# Mutating a nanobody against a helix and loop of RidA

A lone tyrosine is the only aromatic residue in this binding site, which otherwise consists mainly of isoleucines, alanines and acidic residues spread over helices and an adjoining loop. The target is RidA from Bacilli, an enamine deaminase of the YjgF/YER057c/UK114 family, and the binder is a nanobody. All structures are computed, and every statement about binding is a prediction drawn from a modeled interface rather than a measurement.

Target sequence: MAIYQNSIIVNRPLLLISGQTPQIEESIPDLIEDQLDIVIAKIDAILTENNAEISNIAKMNIYITDREYLYAVRSKLSNYLKDTKPAMTLVVVSSLIDPLFKVEMDAAVSL

Starting nanobody: QVQLQESGGGLVQAGGSLRLSCAASGNIYGMVVMGWYRQAPGKEREFVAAIFWRGSTEYADSVKGRFTISRDNAKNTVYLQMNSLKPEDTAVYYCASLIPGYWGQGTQVTVSS

Co-folded model of the target and the binder:
């Protein structure tokens, strides 16, 4: 698979990133592409805050509410991750904590 | 990180117009949601407008219909067109990257009655 690998051994400290929601302030944009941009930007900001690189991402979990979002998710992640191939779980769930959320992601980062 | 450079503030008569600009540079993921906040003397900083990478916008109720936020992604520049200005719009206006929360130095807008 182009954007993930089956397993990664980590023997360094882990930065565990909580689920990042597609909400900014009181706003939840309607378009899946805008929601993805928010979630990815939040993860990128946490990496920067911890002096970590995209290449240090070891695991990502992605939760979407409709399989029609699969192309958008894969496209945005391919662009973000470049040559980085984390372990990955991508699932369709019945809902997220706010019914307007279309996507949420968490991650583990090898420091 | 993102660096923000603001311009376009000044003195204008009530009913007039100004256009603020904000040039952004650095990490593109810090430019996904850009916006403007303002702070009048002795008051808390308040939200004015935000714009998403794809062009969706949000406005504070106090400026709807009078202010327009826009962006040029080729130039990494965000604009705030302010029309029908009122004395209560007098404030320092700050350009912002809402994720991860960076602010510019601010530009003064003064609206005389």
């Amino acid at each position: 698979m182009a954007i993930y690998q089956n397993s990664i051994i980590v023997n360094r400290p882990l930065l565990l990133i909580s689920g990042q929601t597609p909400q900014i302030e009181e706003s939840i944009p309607d378009l899946i592409e805008d929601q993805l941009d928010i979630v990815i930007a939040k993860i990128d900001a946490i990496l920067t805050e911890n002096n970590a690189e995209i290449s240090n991402i070891a695991k990502m979990n992605i939760y979407i509410t409709d399989r029609e979002y699969l192309y958008a998710v894969r496209s945005k992640l391919s662009n973000y991750l470049k040559d980085t191939k984390p372990a990955m779980t991508l699932v369709v769930v019945s809902s997220l904590i706010d019914p307007l959320f279309k996507v949420e992601m968490d991650a583990a980062v090898s420091l | 990180q993102v660096q923000l450079q603001e311009s376009g503030g000044g003195l204008v008569q009530a009913g007039g117009s100004l256009r603020l600009s904000c040039a952004a540079s650095g990490n593109i993921y810090g430019m996904v949601v850009m916006g403007w906040y303002r702070q009048a003397p002795g008051k808390e900083r308040e939200f004015v407008a935000a714009i998403f990478w794809r062009g969706s916008t949000e406005y504070a109720d106090s400026v709807k219909g009078r202010f327009t936020i826009s962006r040029d992604n080729a130039k990494n520049t965000v604009y705030l067109q302010m029309n029908s200005l009122k004395p209560e719009d007098t404030a320092v206006y700050y350009c912002a990257s809402l994720i991860p929360g960076y602010w510019g130095q601010g530009t003064q807008v003064t609206v005389s009655s």

Numbering runs sequentially along each chain and follows no antibody scheme. At the start, the binder's CDR1 lies by target Asp44 and Tyr80, CDR2 by target Pro29 and Asp34, and CDR3 by target Ile24 and Ile38. Each step mutates the current lead, meaning the best binder so far, and is compared with it.

## Step 1. Tyr29Ser and Val32Lys

It seems from the prediction that Tyr29Ser with Val32Lys, placed in the starting design, is highly unfavorable to binding. In CDR1, Tyr29 rests against target Ile40, Asp44 and Tyr80, whereas serine reaches only Asp44, forming a hydrogen bond. Lys32 keeps valine's contact with target Asp37 but loses Ala41. Both mutations give up nonpolar contact, a plausible cause.

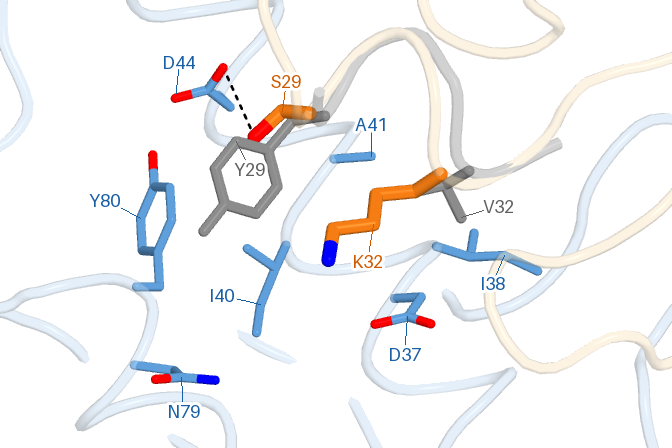
Tyr29Ser and Val32Lys near target Asp37, Ile40, Asp44 and Tyr80, with old side chains gray, new ones orange and target residues blue. Dashes in these pictures mark polar contacts in a single prediction; only those that persist from model to model count as bonds in the text.

## Step 2. Val32Gln and Ile99Gln

The predicted grip of the Val32Gln/Ile99Gln variant loosens sharply, and no reliable pose emerges. In the current lead, Ile99 of CDR3 sits among target Ile24, Ile38, Ala41 and Lys42, and Val32 also touches Ala41. Polar amides probably suit this largely hydrophobic patch poorly.

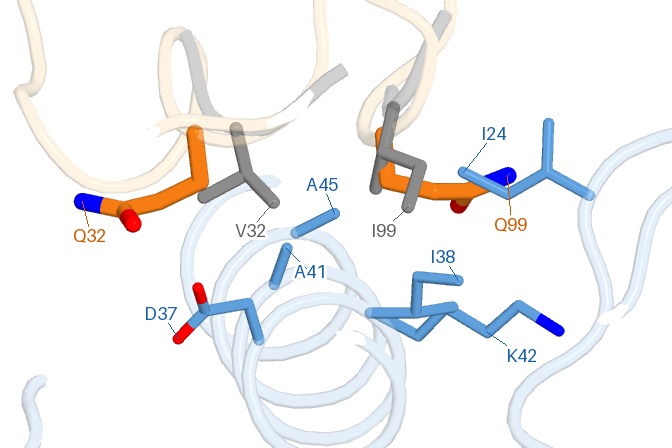
Val32Gln and Ile99Gln with target Ile24, Asp37, Ile38 and Ala41.

## Step 3. Phe52Lys and Pro100Gln

In the Phe52Lys/Pro100Gln variant, the modeled hold is far weaker, with the binder's placement uncertain. Phe52 of CDR2 normally covers target Ile24, Pro29, Asp34 and Ile38, while Pro100 of CDR3 meets target Ala45. Losing either the aromatic face or the rigid proline could be responsible.

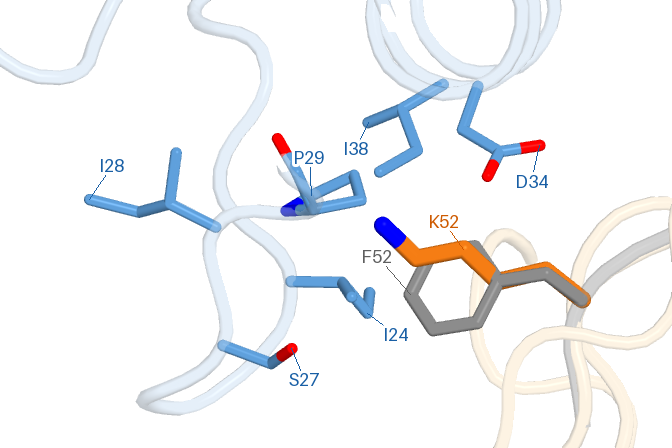
Phe52Lys, overlaid on the earlier pose, with target Ile24, Pro29, Asp34 and Ile38.

## Step 4. Tyr29Phe

For Tyr29Phe, the computed verdict is strongly detrimental. Phenylalanine still contacts target Ile40, Asp44 and Tyr80, although binder Val32 loses target Ala41. The missing hydroxyl apparently matters, but the contacts do not explain so large an effect.

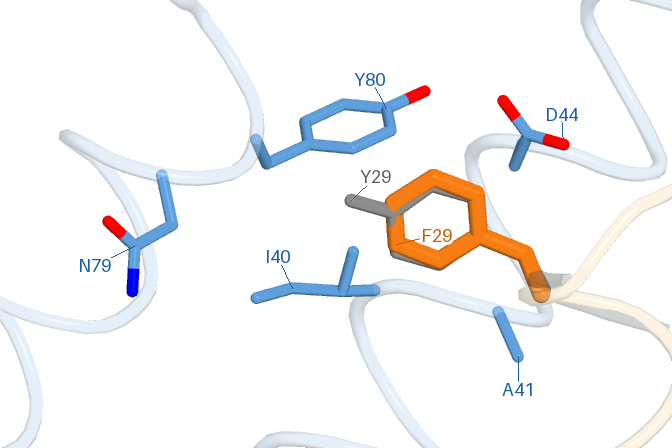
Tyr29Phe beside target Ile40, Asp44 and Tyr80.

## Step 5. Phe52Ile and Ser56Gly

Placed in the current lead, Phe52Ile with Ser56Gly seems inconsequential for predicted binding. Of the ring's partners, isoleucine retains only target Asp34, and Gly56 in CDR2 gives up serine's hydrogen bond to that residue. New interactions may compensate: binder Val33 reaches target Ile24, and binder Arg54 forms a salt bridge with Asp34. The current lead stays.

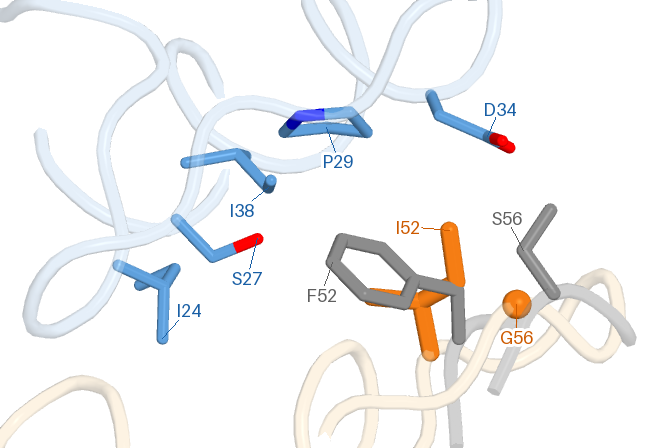
Phe52Ile and Ser56Gly with target Ile24, Pro29, Asp34 and Ile38.

## Step 6. Ile99Arg

The grip of the Ile99Arg variant is predicted to loosen greatly, leaving no dependable pose. This mutation alone shows that position 99 is sensitive. A long, charged side chain is probably hard to accommodate between target Ile24 and Ile38, especially beside the positive Lys42.

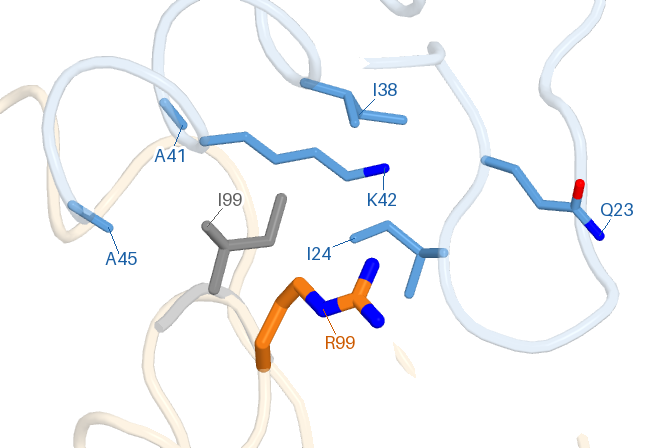
Ile99Arg amid target Ile24, Ile38, Ala41 and Lys42.

## Step 7. Tyr29Met and Ser56Pro

With Tyr29Met and Ser56Pro, the binder's expected hold is weaker. Methionine keeps tyrosine's partners and adds target Ala41, while proline touches target Asp34 without serine's hydrogen bond. The binder's Val33 and Arg54 gain the same interactions as in step 5. These additions may fail to repay the lost ring or hydroxyl groups.

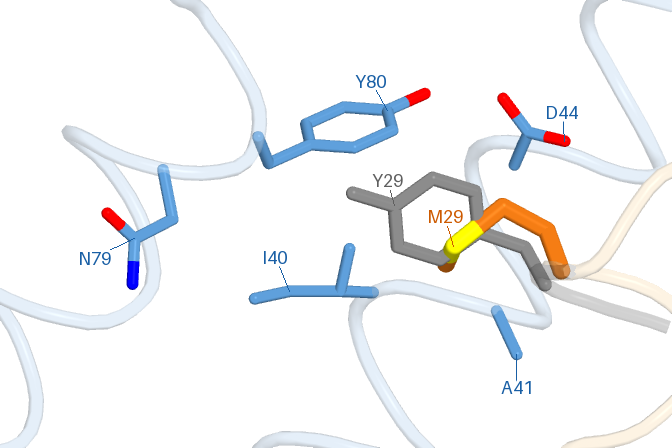
Tyr29Met with target Ile40, Ala41, Asp44 and Tyr80.

## Step 8. Arg54Tyr and Ser56Arg

The Arg54Tyr/Ser56Arg variant is computed to be severely detrimental to binding, and its pose is unresolved. In the current lead, Arg54 of CDR2 lies along target Glu33 and Asp34, near Lys76, and Ser56 hydrogen-bonds to Asp34. Bulky side chains at both positions may crowd this surface.

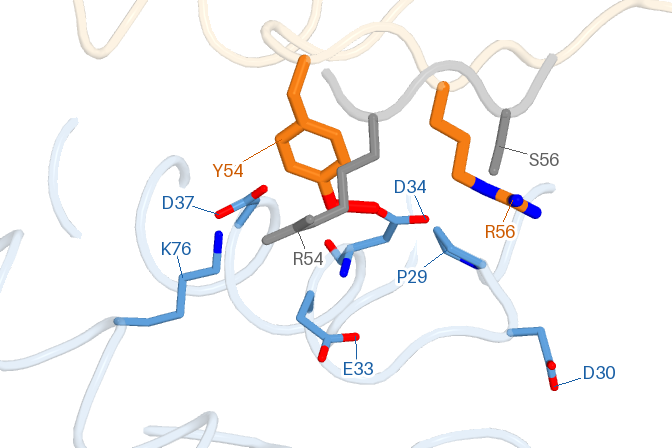
Arg54Tyr and Ser56Arg near target Glu33, Asp34, Asp37 and Lys76.

## Step 9. Tyr29Phe and Phe52His

In the model, Tyr29Phe with Phe52His appears very unfavorable to binding and yields no trustworthy pose. Histidine puts a more polar ring where phenylalanine meets target Pro29 and Ile38. Since Tyr29Phe is already costly alone, histidine's own effect cannot be judged.

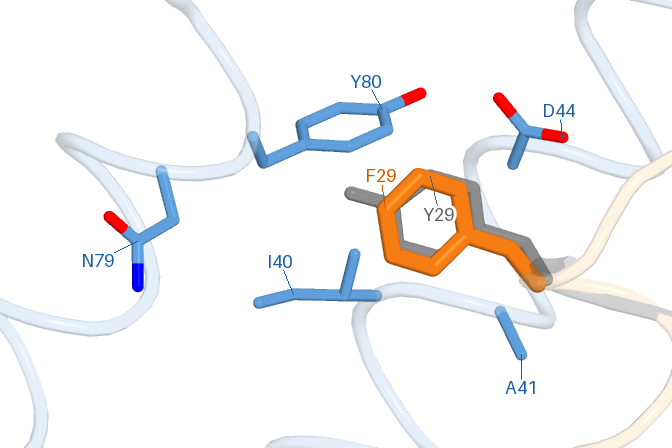
Tyr29Phe, superimposed on the earlier pose, with target Ile40, Asp44 and Tyr80.

## Step 10. Phe52Tyr and Gly101Lys

The modeled grip of the Phe52Tyr/Gly101Lys variant tightens, making it the current lead. Tyr52 stays against target Pro29, Asp34 and Ile38, and binder Val33 takes over the contact with target Ile24. In CDR3, where glycine has no steady partner, Lys101 forms a salt bridge with target Glu25. That charge pair is an attractive explanation, though neither mutation is tested alone.

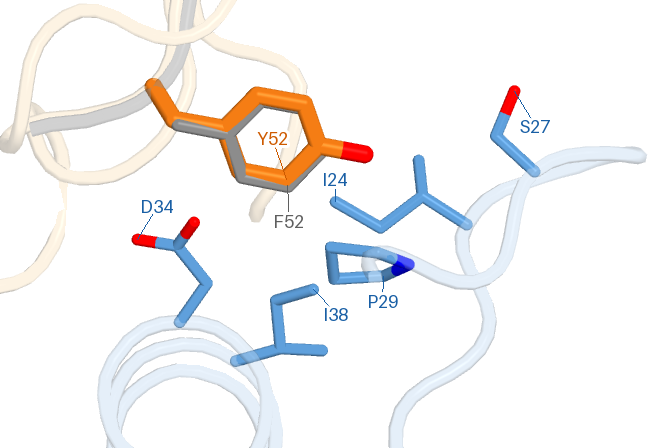
Phe52Tyr with target Ile24, Pro29, Asp34 and Ile38.

## Step 11. Tyr29Arg and Ser56Asp

In the Tyr29Arg/Ser56Asp variant, the predicted hold is much weaker. Arginine makes a salt bridge with target Asp44 but abandons Ile40 and Tyr80. Asp56 brings a negative charge close to target Asp34, which serine now only grazes. Binder Asn27 also loses its hydrogen bond to Asp44, and Pro100 leaves target Ala45. Lost packing and repulsion probably outweigh the new bridge.

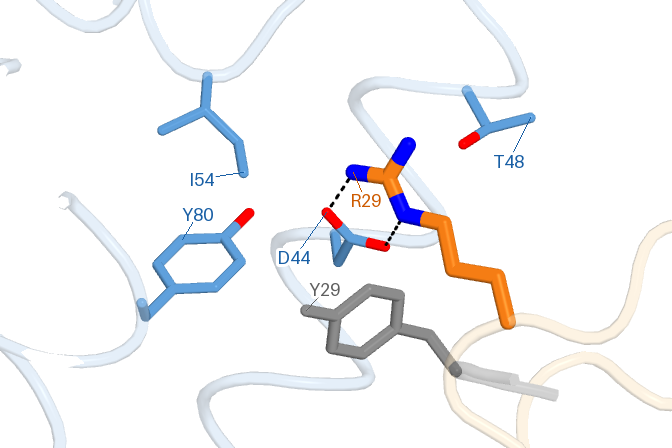
Tyr29Arg with target Asp44 and Tyr80, the old binder laid onto the new pose.

## Step 12. Tyr29Val

The computed verdict on Tyr29Val is strongly detrimental, and the binder cannot be placed with confidence. Valine is hydrophobic but presumably too short to span target Ile40, Asp44 and Tyr80 as tyrosine does, and it too lacks the hydroxyl.

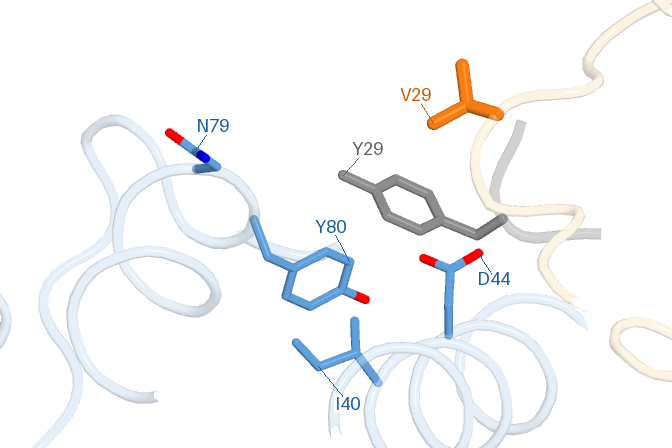
Tyr29Val, overlaid on the earlier pose, near target Ile40, Asp44 and Tyr80.

## Step 13. Tyr29Lys and Tyr52Ala

Introduced into the current lead, Tyr29Lys with Tyr52Ala seems highly unfavorable to predicted binding. Lys29 finds no steady partner, and Ala52 keeps target Pro29 and Asp34 but loses Ile38. The pose shifts, creating contacts elsewhere while breaking hydrogen bonds from binder Asn27 and Glu58 and separating Ile99 from target Ile38. Removing both rings may leave the binder poorly anchored.

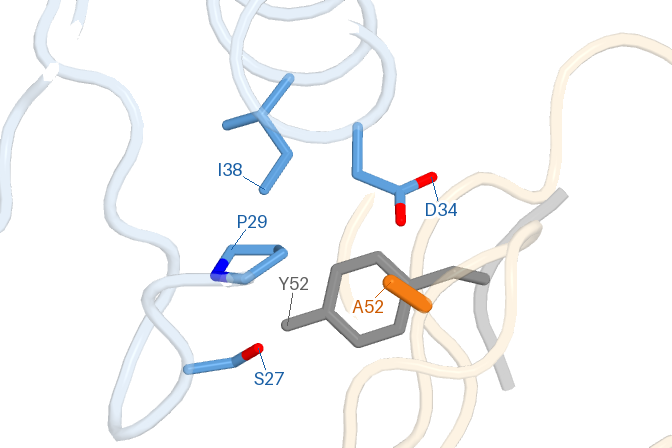
Tyr52Ala with target Ser27, Pro29, Asp34 and Ile38.

## Step 14. Ile99Leu

The expected grip of the Ile99Leu variant loosens. Leucine touches the same target residues, Ile24, Ile38, Ala41 and Lys42, so the contacts offer no explanation. Isoleucine branches closer to the backbone, at the beta carbon, and that shape may fit better.

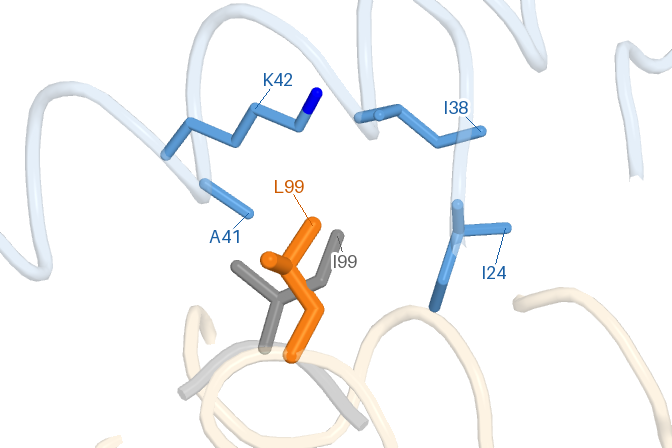
Ile99Leu among target Ile24, Ile38, Ala41 and Lys42.

## Step 15. Asn27Leu and Tyr29Val

With Asn27Leu and Tyr29Val, the computed hold is far weaker and the pose is uncertain. Leucine cannot reproduce the side-chain hydrogen bonding of Asn27, the CDR1 partner of target Asp44. However, Tyr29Val alone gives a similar result, so this step says little about binder position 27.

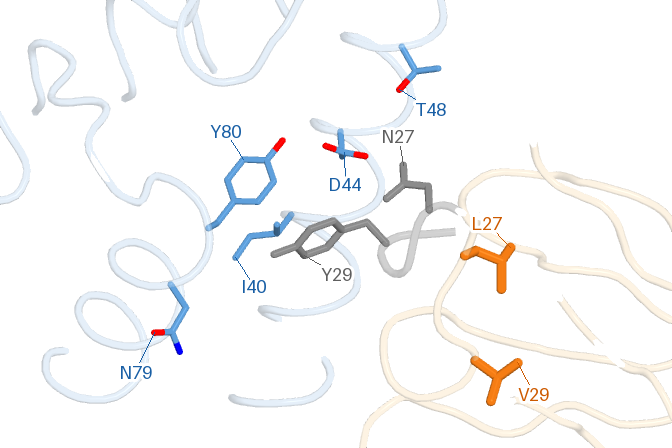
Asn27Leu and Tyr29Val, laid onto the earlier pose, with target Ile40, Asp44 and Tyr80.

## Step 16. Ser56Gly and Thr57Ala

The Ser56Gly/Thr57Ala variant is predicted to benefit binding and becomes the current lead. Neither new CDR2 residue steadily touches the target, and of the old pair only serine brushes Asp34. Binder Val33 moves from target Ile24 to Ile38, Arg54 regains packing against Asp34, and Glu58 loses its hydrogen bond to target Ser27. The benefit may be indirect, with smaller residues letting the loop settle.

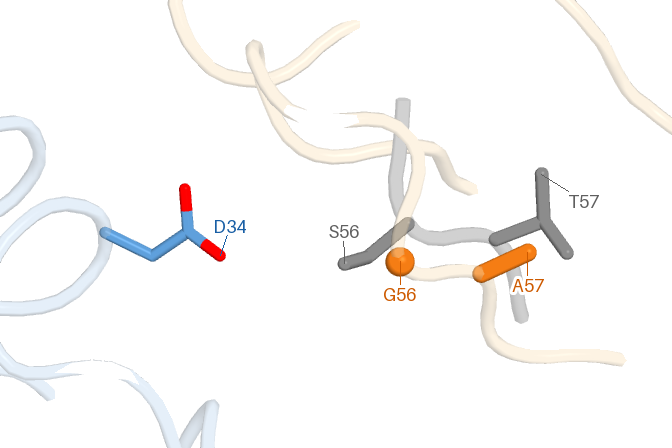
Ser56Gly and Thr57Ala near target Asp34.

## Step 17. Glu58Ile and Ile99Leu

It seems that Glu58Ile with Ile99Leu is unfavorable to modeled binding. Ile58 in CDR2 touches target Ser27 as glutamate does, Leu99 keeps isoleucine's partners, and binder Val33 regains target Ile24. The decline resembles step 14, so leucine could account for it without any harm from Ile58.

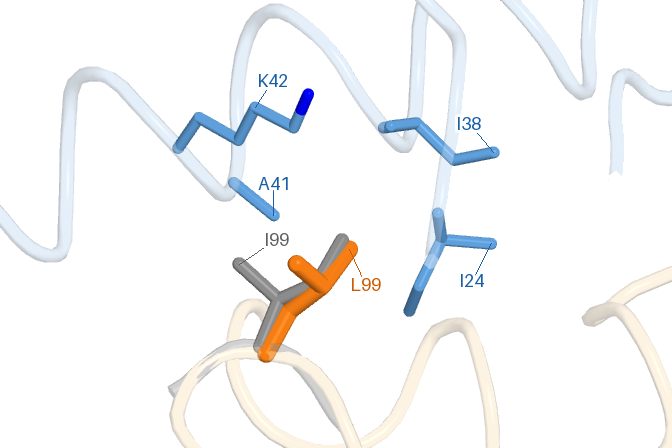
Ile99Leu with target Ile24, Ile38, Ala41 and Lys42.

## Step 18. Arg54Ser

The predicted grip of the Arg54Ser variant tightens, and it is carried forward as the current lead. Arginine by now forms salt bridges with target Asp34 and Asp37, but it also lies near the like-charged Lys76. Serine trades these for hydrogen bonds to Asp34, including a backbone one. Close polar pairing and relief from repulsion plausibly outweigh the lost bridges.

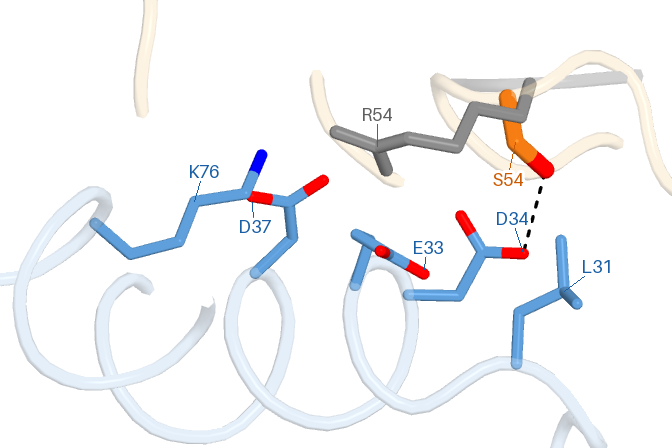
Arg54Ser near target Glu33, Asp34, Asp37 and Lys76.

## Step 19. Ile99Val

In the Ile99Val variant, the modeled hold is essentially unchanged, and the current lead keeps isoleucine. Valine loses target Ile38 but retains Ile24, Ala41 and Lys42. Because valine is tolerated and leucine is not, beta branching may matter more here than size.

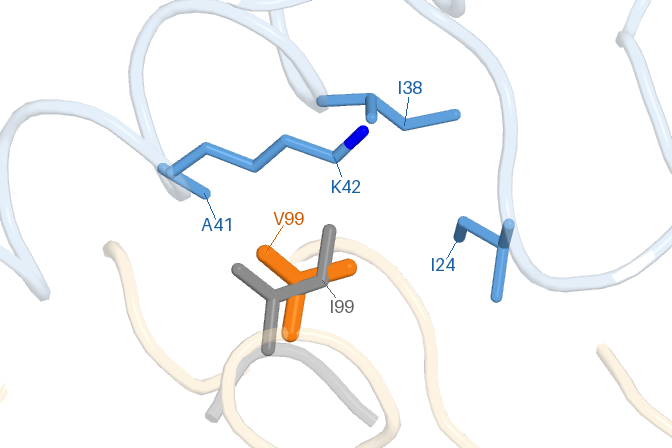
Ile99Val among target Ile24, Ile38, Ala41 and Lys42.

## The final design

The best design overall comes from step 18 and carries Phe52Tyr, Arg54Ser, Ser56Gly, Thr57Ala and Gly101Lys. It is predicted to bind far better than the starting nanobody, with a confidently modeled interface.

Final nanobody: QVQLQESGGGLVQAGGSLRLSCAASGNIYGMVVMGWYRQAPGKEREFVAAIYWSGGAEYADSVKGRFTISRDNAKNTVYLQMNSLKPEDTAVYYCASLIPKYWGQGTQVTVSS

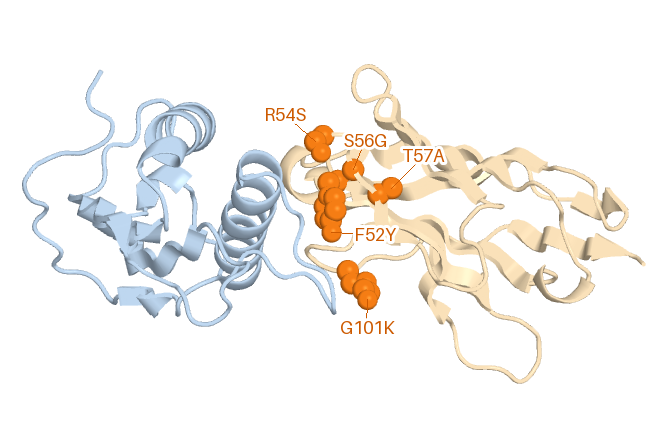
The final complex, with the target pale blue, the binder pale orange and side chains that differ from the start as orange spheres.

## What this target wants from a binder

The predictions favor two anchors. One is tyrosine at binder position 29, lying against target Ile40, Asp44 and Tyr80; every variant that replaces it fares worse, even with phenylalanine. The other is a beta-branched hydrophobic residue, isoleucine or valine, at binder position 99, in the patch around target Ile24 and Ala41. Between the target's loop and helix, binder Tyr52 covers Pro29 and Ile38, although isoleucine is tolerated there alongside Gly56.

Around these, the favored design places specific polar partners at the target's acidic residues. Binder Asn27 pairs with Asp44, Ser54 with Asp34, and both Lys101 and framework Tyr37 with Glu25. Small residues at binder positions 56 and 57 are favored as a pair.

The predictions argue against leucine or arginine at position 99 and against trading Tyr29 for a charged residue. They also suggest avoiding an acidic side chain beside target Asp34 or a basic one near target Lys76. On this surface, a salt bridge appears most useful when it costs no packing and brings no like charges together.